# Substitutions in a minibinder against DnaC

The target is the DNA replication protein DnaC, from Bacteria candidate phyla.

Target sequence: MENALAKIKSNPVSAQVYERLVKELEKLGSYEVENKKTSLHIVHSRAFLGVHPRKHGILLNIVTSEPLENERLKKVERVSANRYHNEILVTTPSEIDEMLQGWLELAYSLTSN

Starting binder sequence: MFDELIRLFRKARENAEERDEGLYQEIRRMVKRVLGAVGPRRRRGAYREMLMVHQNTEAFLKYPDYFNLQDLRDYFQEMAELVEKAKRLYLA

The predicted pose of the binder on its target:
């Protein structure tokens, strides 16, 4: 069985999106990647971003302390009082834009506290 | 019924390192049972708290490994506290 990174790299659409994502993640600071069977977890003390391979791209699950509000979000779930999971499907590298970069920065910064 | 669910959440907190998926499924079933027993019309405050516990539990079960051990302990403690609140509202 392939792991999540192998699945991402074997699919040209998700591979292109992931390459762009990695460039943006490197701007945040130090982090670790946990390569699971079905997803990557991007970690700074705890996971702040889940990276889930999809046929048409990558589903990002962004962890925040308050819900994000935007039409691009597929799902926003309250997990606890200060923990929300915000899902967004990214199908092209250009969809990793300034708004999404800001959400990644927010999620990353919350792991430092 | 509340007390058993509270005990399950506390057990999960105490044994967070085990990441016991069987216990998580037992919690899921008990949350649904308690929510059903409370019902939406008799004690609306208790129902609202149990509905939140149910929704939070379902969200947690999608990605339990996103949580480090401290997050797990904090999460299960919060869930136990919500069920304790629901119990108080139900018995008031």
């Amino acid at each position: 069985m392939e792991n999540a990174l192998a699945k991402i790299k074997s699919n040209p659409v998700s591979a292109q999106v992931y390459e762009r994502l990695v460039k943006e993640l490197e701007k945040l600071g130090s982090y670790e990647v946990e390569n699971k069977k079905t997803s990557l977890h991007i970690v700074h003390s705890r996971a702040f971003l889940g990276v889930h391979p999809r046929k048409h791209g990558i589903l990002l699950n962004i962890v925040t302390s308050e819900p994000l509000e935007n039409e691009r979000l597929k799902k926003v779930e309250r997990v606890s009082a200060n923990r929300y999971h915000n899902e967004i499907l990214v199908t092209t590298p250009s969809e990793i834009d300034e708004m999404l970069q800001g959400w990644l920065e927010l999620a990353y910064s919350l792991t430092s506290n | 019924m509340f007390d058993e669910l509270i005990r399950l959440f506390r057990k999960a907190r105490e044994n967070a390192e085990e990441r016991d998926e069987g216990l998580y499924q037992e919690i899921r079933r008990m949350v649904k049972r308690v929510l059903g027993a409370v019902g939406p019309r008799r004690r609306r405050g208790a129902y609202r708290e149990m509905l939140m516990v149910h929704q939070n539990t379902e969200a947690f079960l999608k990605y339990p490994d996103y949580f480090n051990l401290q997050d797990l302990r904090d999460y299960f403690q919060e869930m136990a506290e919500l069920v304790e609140k629901a119990k108080r509202l139900y018995l008031a």

All structures and changes in binding described here are computed predictions, not measurements.

## Phe67→Met + Asn68→Phe

Q: What does Phe67→Met + Asn68→Phe in the binder do to binding?

A: It greatly weakens predicted binding, so the starting design remains the baseline. In that design, both residues lie in the loop between helices 3 and 4. Phe67 rests against target Val79 and Arg83, while Asn68 hydrogen-bonds to the backbone of target Ser45 and touches Arg46. The mutant cannot be placed reliably on the target, and neither substitution can be blamed separately.

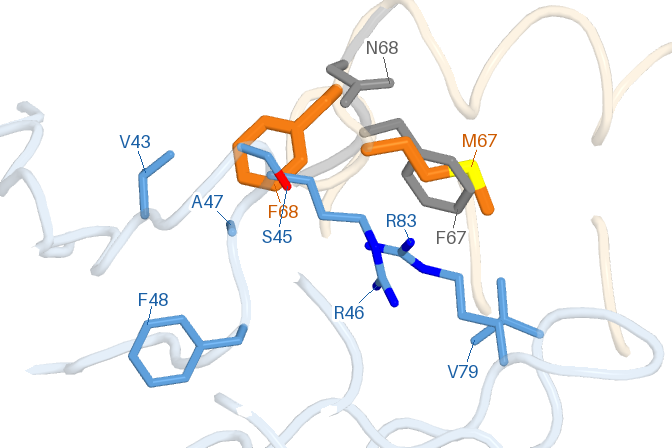
Phe67→Met + Asn68→Phe overlaid on the baseline pose near target Ser45, Arg46, Val79 and Arg83, with old side chains gray, new ones orange and target residues blue. These views use one predicted model apiece and draw its polar contacts as dashes; a bond that most other predictions lack is treated as absent in the text.

## Tyr75→Trp

Q: Does Tyr75→Trp strengthen or weaken the complex?

A: It strengthens the modelled complex and becomes the baseline. On binder helix 4, tyrosine lies against target Val79 and Ser80. Tryptophan keeps the Val79 contact and adds a hydrogen bond to that residue's backbone. A broad ring with its own NH donor probably suits this strand, outweighing binder Glu78's loss of a salt bridge to target Arg78 and of packing against Ala81.

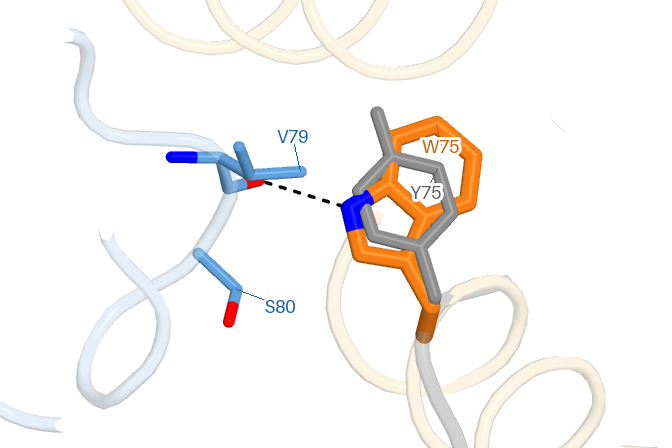
Tyr75→Trp beside target Val79 and Ser80.

## Ile6→Val + Asn56→Gln

Q: Is it correct to say that Ile6→Val + Asn56→Gln outperforms the baseline?

A: Yes, it is predicted to bind better, and both substitutions are carried forward. Position 6, on helix 1, has no lasting target contact before or after. On helix 3, Gln56 keeps asparagine's hydrogen bond to target Arg78 and its contact with Val79, and also lies along Arg78. The longer side chain may fit better, though its effect is not isolated.

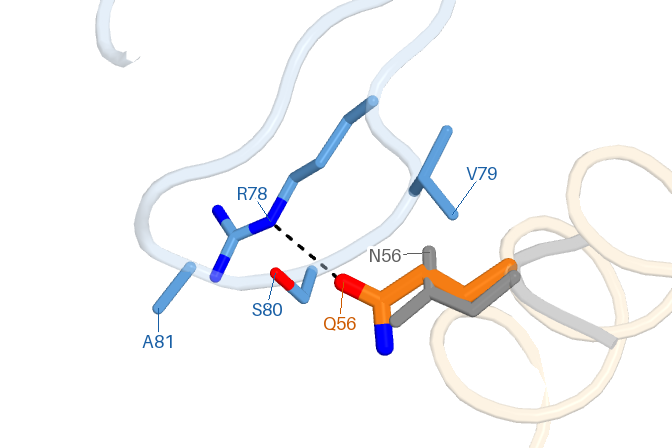
Asn56→Gln beside target Arg78, Val79, Ser80 and Ala81.

## Phe67→Thr

Q: Phe67→Thr would impair recognition of the target. True?

A: True, predicted recognition suffers severely, and the baseline stays. Phenylalanine reaches from its loop to target Val79 and Arg83, whereas the threonine mutant has no dependable bound arrangement. A short, branched side chain probably cannot cover the same surface.

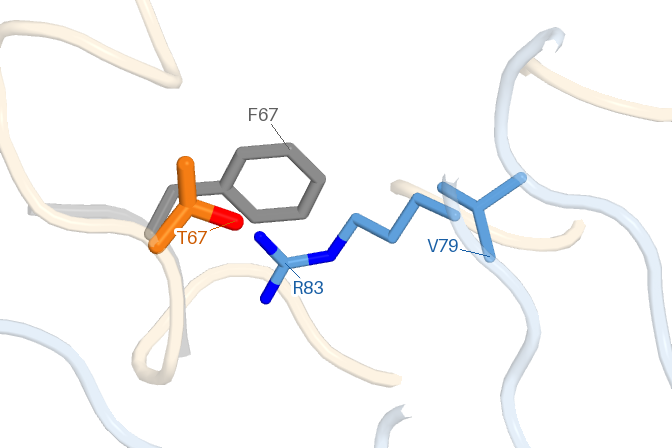
Phe67→Thr overlaid on the baseline pose near target Val79 and Arg83.

## Met52→Glu

Q: Is Met52→Glu likely to make the binder stickier toward the target?

A: No, it is predicted to be far less sticky and is dropped. Met52, on helix 3, only grazes target Arg78. Glutamate could in principle pair with that arginine, yet no convincing complex emerges. So slight a contact does not explain the loss; perhaps the charge disturbs the binder's own packing.

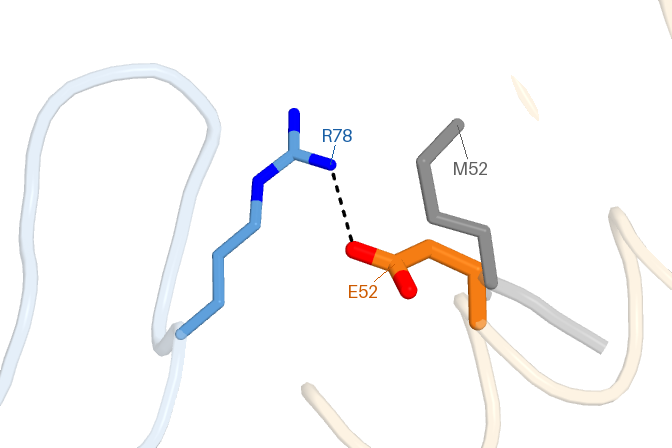
Met52→Glu with target Arg78.

## Phe67→Val

Q: What does Phe67→Val do to binding?

A: It sharply weakens predicted binding, so Phe67 stays. Without the ring against target Val79 and Arg83, the binder's placement becomes uncertain. Valine is nonpolar but shaped like threonine, which suggests that hydrophobicity is insufficient here without reach.

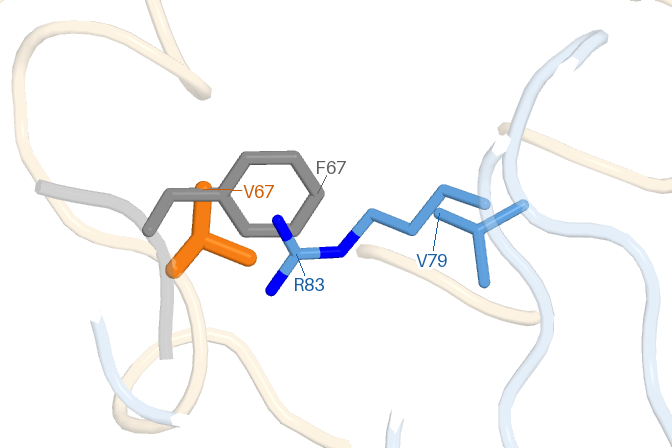
Phe67→Val overlaid on the baseline pose near target Val79 and Arg83.

## Met79→Lys

Q: Does Met79→Lys strengthen or weaken the complex?

A: It weakens the modelled complex and is not kept. On binder helix 4, methionine brushes target Val79, and lysine only skims Val79 and Ser80. Elsewhere, binder Gln56 loses its hydrogen bond and packing with target Arg78. New contacts, from binder Tyr63 to target His85 and binder Asp65 to target Lys36, apparently do not compensate. A positive charge may sit poorly near target Arg78.

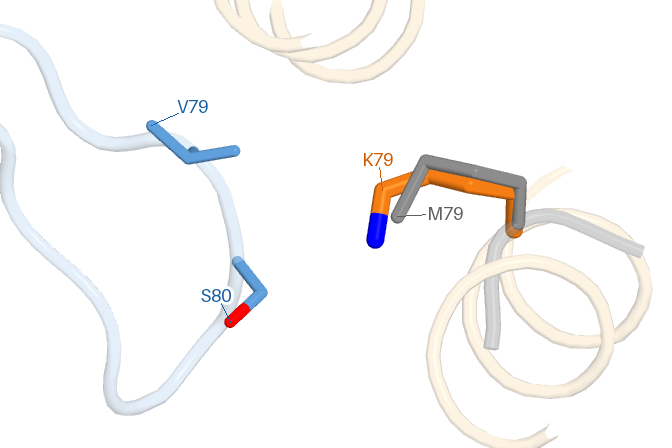
Met79→Lys with target Val79 and Ser80.

## Gln56→His

Q: Is it correct to say that Gln56→His outperforms the baseline?

A: No, its computed binding falls far short, and Gln56 stays. Histidine touches target Arg78, Val79 and Ser80, but its hydrogen bond goes to the backbone of Arg78. Binder Lys62 and Tyr63 lose their polar links to target Glu87, and binder Tyr66 loses its hydrogen bond to target Asn61. The rigid ring may shift helix 3 in a way that flexible glutamine does not.

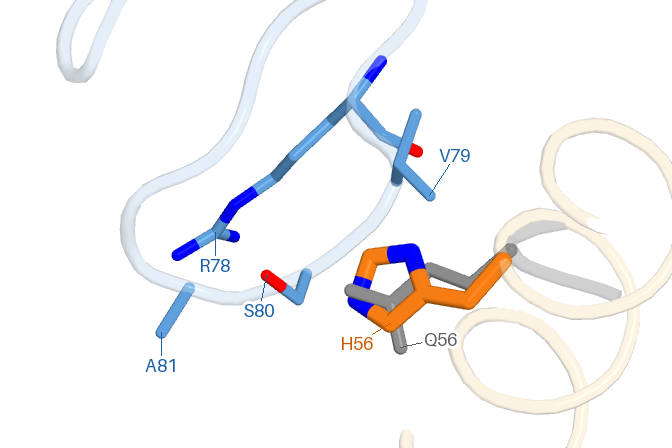
Gln56→His beside target Arg78, Val79, Ser80 and Ala81.

## Arg42→Lys + Met52→Glu

Q: Arg42→Lys + Met52→Glu would impair recognition of the target. True?

A: True, the predicted impairment is large, and neither is kept. Binder Arg42 lies in a loop without steady target contact, and Met52 scarcely reaches target Arg78. The mutant has no reliable placement. Met52→Glu does the same alone, so it is the likely cause, and the conservative change at 42 provides no rescue.

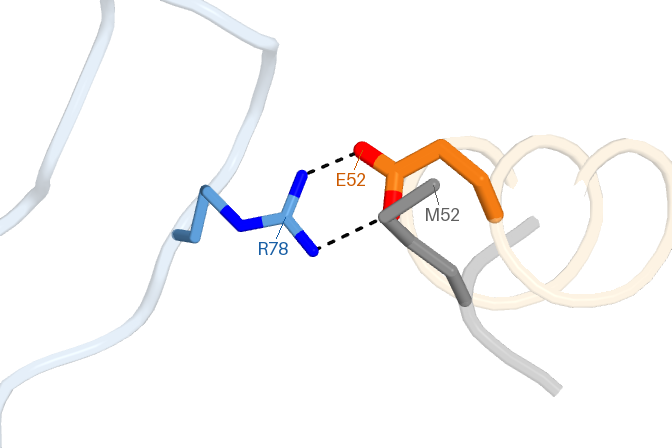
Met52→Glu in the double mutant, with target Arg78.

## Ala59→Glu

Q: Is Ala59→Glu likely to make the binder stickier?

A: No, it is expected to be less sticky, and Ala59 stays. On helix 3, alanine fits against target Glu77 and Val79. Glutamate keeps those contacts and adds a salt bridge to target Lys75 and a hydrogen bond to His85, with further gains elsewhere. However, binder Lys62 loses its salt bridges to target Glu77 and Glu87. An acid beside Glu77 may upset the charge network more than the new bonds repay.

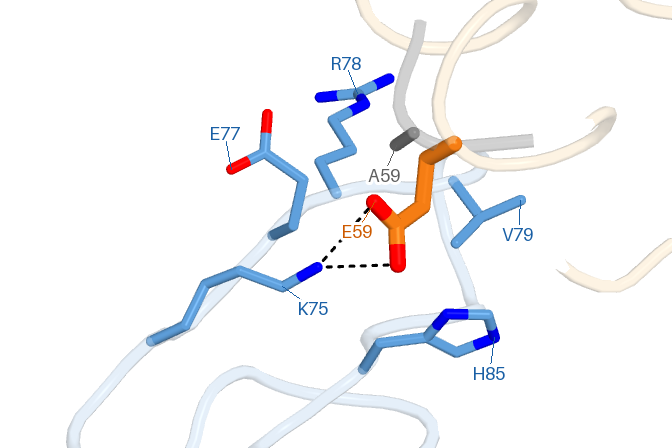
Ala59→Glu among target Lys75, Glu77, Val79 and His85.

## Asp71→Gln + Glu78→Leu

Q: What does Asp71→Gln + Glu78→Leu do to binding?

A: It greatly weakens predicted binding, and the baseline stands. On binder helix 4, Asp71 forms salt bridges with target Arg46 and Arg83, while Glu78 touches target Ser80 and hydrogen-bonds to the Ala81 backbone. With both acids gone, no trustworthy complex is found. Losing the partner of those arginines is a plausible cause, but the two effects cannot be separated.

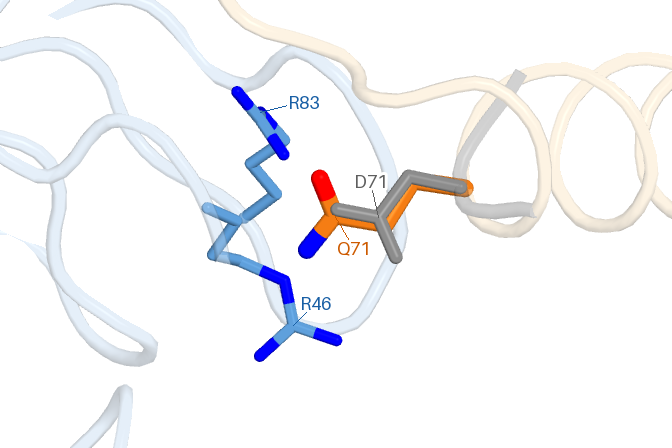
Asp71→Gln overlaid on the baseline pose near target Arg46 and Arg83.

## Trp75→Phe + Met79→Gln

Q: Does Trp75→Phe + Met79→Gln strengthen or weaken the complex?

A: It weakens the modelled complex and is dropped. Phenylalanine still meets target Val79 but has no donor for the backbone hydrogen bond that tryptophan makes. Glutamine gives up methionine's faint contact with the same valine. The missing bond is a reasonable explanation, although either substitution may contribute.

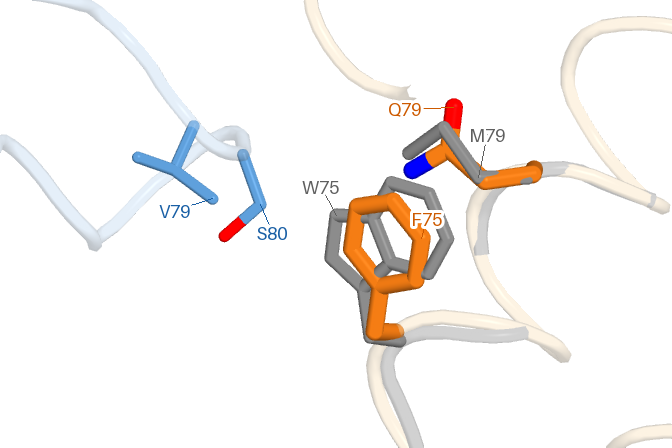
Trp75→Phe + Met79→Gln with target Val79 and Ser80.

## Tyr66→Ile + Phe67→Ile

Q: Is it correct to say that Tyr66→Ile + Phe67→Ile outperforms the baseline?

A: No, it is predicted to underperform badly and is set aside. Tyr66, at the end of helix 3, nestles against target His41, Gly50, Asn61 and Val63 and hydrogen-bonds to His52 and Asn61. Binder Phe67 covers target Val79 and Arg83. The mutant finds no settled position, probably because branched aliphatic side chains reproduce neither the rings' breadth nor tyrosine's hydroxyl.

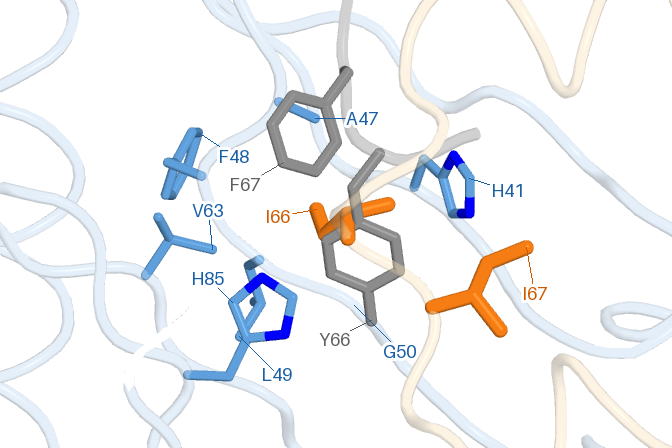
Tyr66→Ile + Phe67→Ile with target His41, Ala47, Gly50, Val63 and His85.

## Pro64→Lys + Ala92→Ser

Q: Pro64→Lys + Ala92→Ser would impair recognition of the target. True?

A: Not true; predicted recognition improves, and this mutant becomes the baseline. Neither position 64, on helix 3, nor 92, at the chain's end, steadily contacts the target before or after. Binder Tyr63 trades target His52 for contacts with Glu77 and His85, including a hydrogen bond to Glu77. Binder Ala59 parts from target Glu77, and binder Lys62 from target Glu87. The benefit appears indirect: removing proline may let the helix relax, but that substitution is not tested alone.

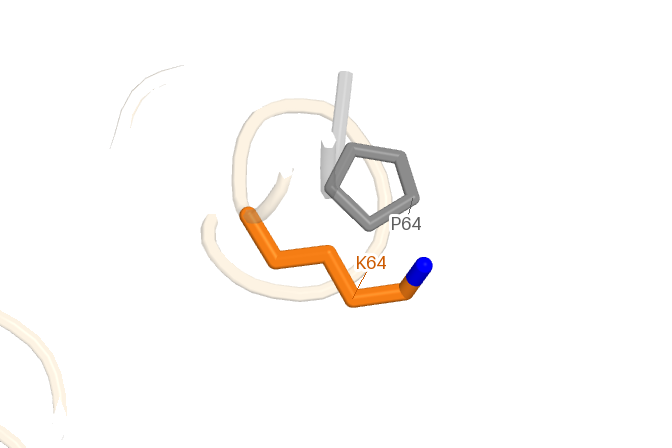
Pro64→Lys, with no target residue near enough to draw.

## Tyr63→Ile + Phe67→Asp

Q: Is Tyr63→Ile + Phe67→Asp likely to make the binder stickier?

A: No, it is computed to be much less sticky, and neither is kept. Its bound arrangement is uncertain. Isoleucine cannot supply Tyr63's hydrogen bond to target Glu77, and aspartate replaces the ring against target Val79 and Arg83. A short acid probably suits that valine poorly despite the nearby arginine, though both substitutions may matter.

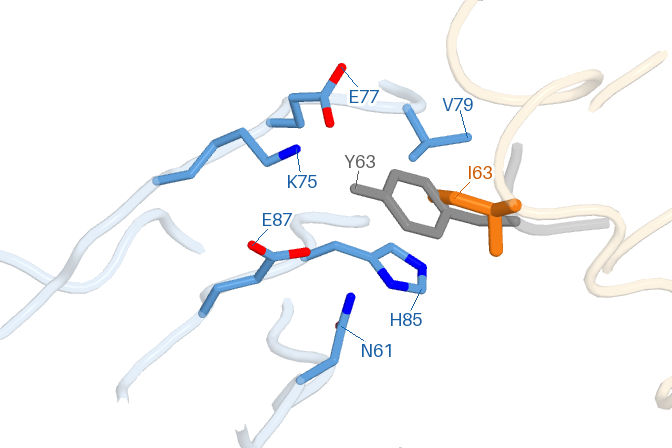
Tyr63→Ile overlaid on the baseline pose near target Glu77, His85 and Glu87.

## Asp65→Tyr + Trp75→Val

Q: What does Asp65→Tyr + Trp75→Val do to binding?

A: It strongly weakens predicted binding, so the baseline stays. Position 65, on helix 3, only grazes target Lys36 and His41 with either side chain. Valine loses tryptophan's packing and hydrogen bond with target Val79 and merely brushes Ser80. That loss seems the likelier cause, and it comes despite new contacts from binder Tyr63 and Tyr66.

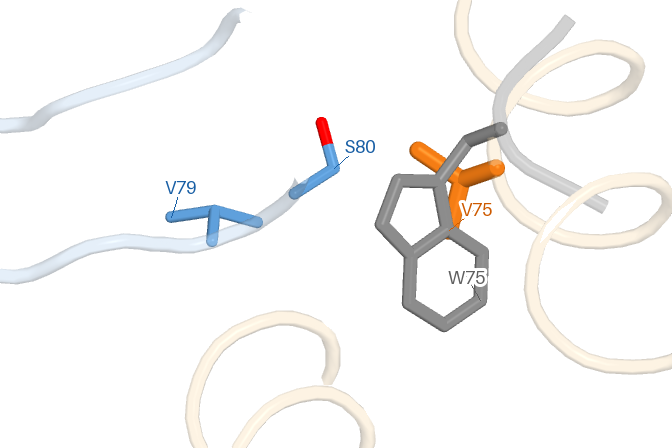
Trp75→Val with target Val79 and Ser80.

## Tyr63→Phe + Phe67→Met

Q: Does Tyr63→Phe + Phe67→Met strengthen or weaken the complex?

A: Neither; predicted binding holds about steady, and the baseline is retained. Phe63 lacks the hydrogen bond to target Glu77 but still lies against Glu77 and His85, and now Val79 too. Met67 only skims target Arg83. Methionine, being long and flexible, may be tolerated where short side chains are not, or Phe63 may compensate by covering Val79. This also suggests that Asn68→Phe contributes to the first mutant's loss, although the backgrounds differ.

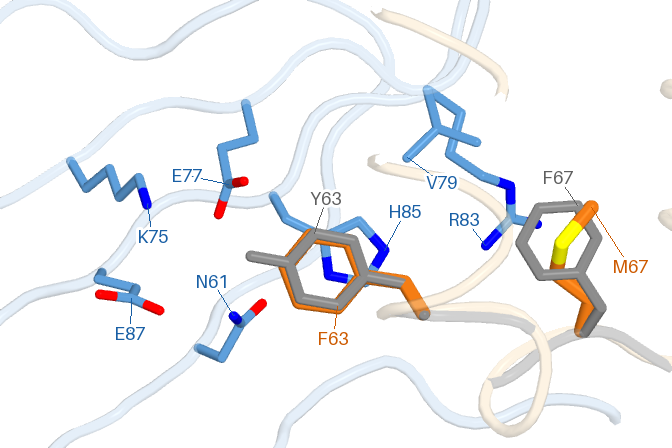
Tyr63→Phe + Phe67→Met with target Glu77, Val79, Arg83 and His85.

## Tyr63→Ser + Trp75→Val

Q: Is it correct to say that Tyr63→Ser + Trp75→Val outperforms the baseline?

A: No, its modelled binding is far poorer, and it is dropped. Serine loses tyrosine's hold on target Glu77 and hardly reaches His85, while valine again gives up target Val79. Binder Tyr66 also leaves target Asn61, and binder Asn68 loses its bond to target Ser45. Shrinking both aromatics probably leaves too little surface against the strands.

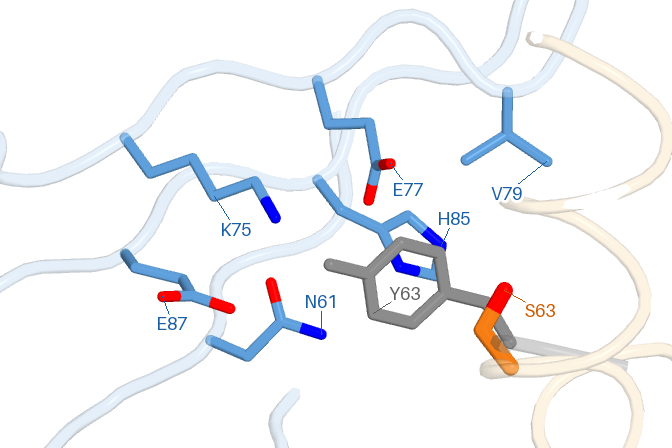
Tyr63→Ser with target Glu77, Val79, His85 and Glu87.

## Asp65→Gln + Glu78→Tyr

Q: Asp65→Gln + Glu78→Tyr would impair recognition of the target. True?

A: True, predicted recognition declines, and the baseline stays. Gln65 turns a glancing contact with target Lys36 into a hydrogen bond. Tyr78 keeps the bond to the backbone of target Ala81 and adds packing against Ser80 and Ala81. Binder Gln56, however, moves its hydrogen bond from target Arg78 to the Ser80 backbone, which may outweigh those gains.

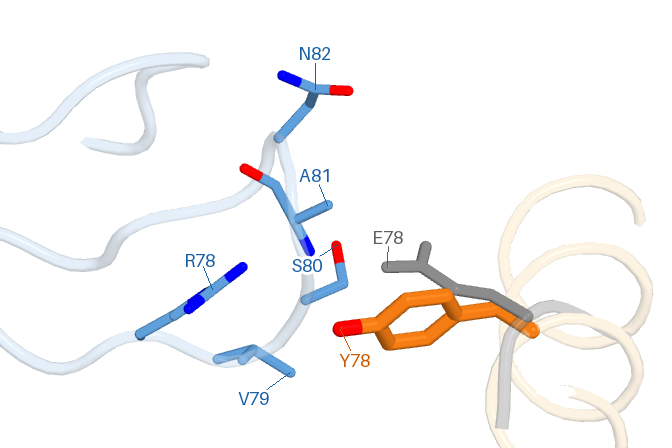
Glu78→Tyr beside target Arg78, Ser80, Ala81 and Asn82.

## The resulting design

The best design carries Ile6→Val + Asn56→Gln + Pro64→Lys + Tyr75→Trp + Ala92→Ser. It is predicted to bind far better than the starting design, with a confidently modelled interface.

Final sequence: MFDELVRLFRKARENAEERDEGLYQEIRRMVKRVLGAVGPRRRRGAYREMLMVHQQTEAFLKYKDYFNLQDLRDWFQEMAELVEKAKRLYLS

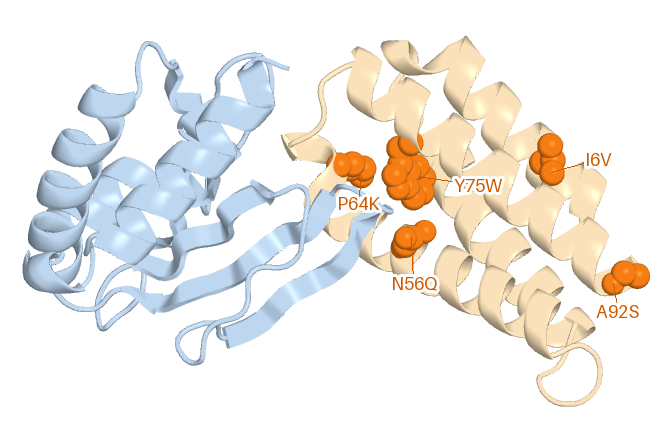
The whole final complex, with the target pale blue, the binder pale orange and side chains that differ from the start as orange spheres.

## What this target wants from a binder

The predictions favor a binder that surrounds target Val79 and bonds to its strand. Tryptophan at binder position 75 supplies both packing and a hydrogen bond to the backbone, glutamine at 56 engages target Arg78, and alanine fits at 59. Phenylalanine suits 67, with methionine tolerated alongside Phe63. An aromatic ring at 63 and tyrosine at 66 cover the neighboring strands.

Around this center, the favored design pairs binder Asp71 with target Arg46 and Arg83, and binder Lys62 with target Glu77. Its Asn68 and Glu78 bond to the backbones of target loops. Support for these polar positions, and for 63 and 66, comes only from contacts or paired substitutions.

The predictions disfavor short side chains at binder position 67, smaller replacements for Trp75, histidine at 56, glutamate at 52 or 59, and lysine at 79. They also favor judging a substitution across the whole interface, since a new local bond can come with losses elsewhere.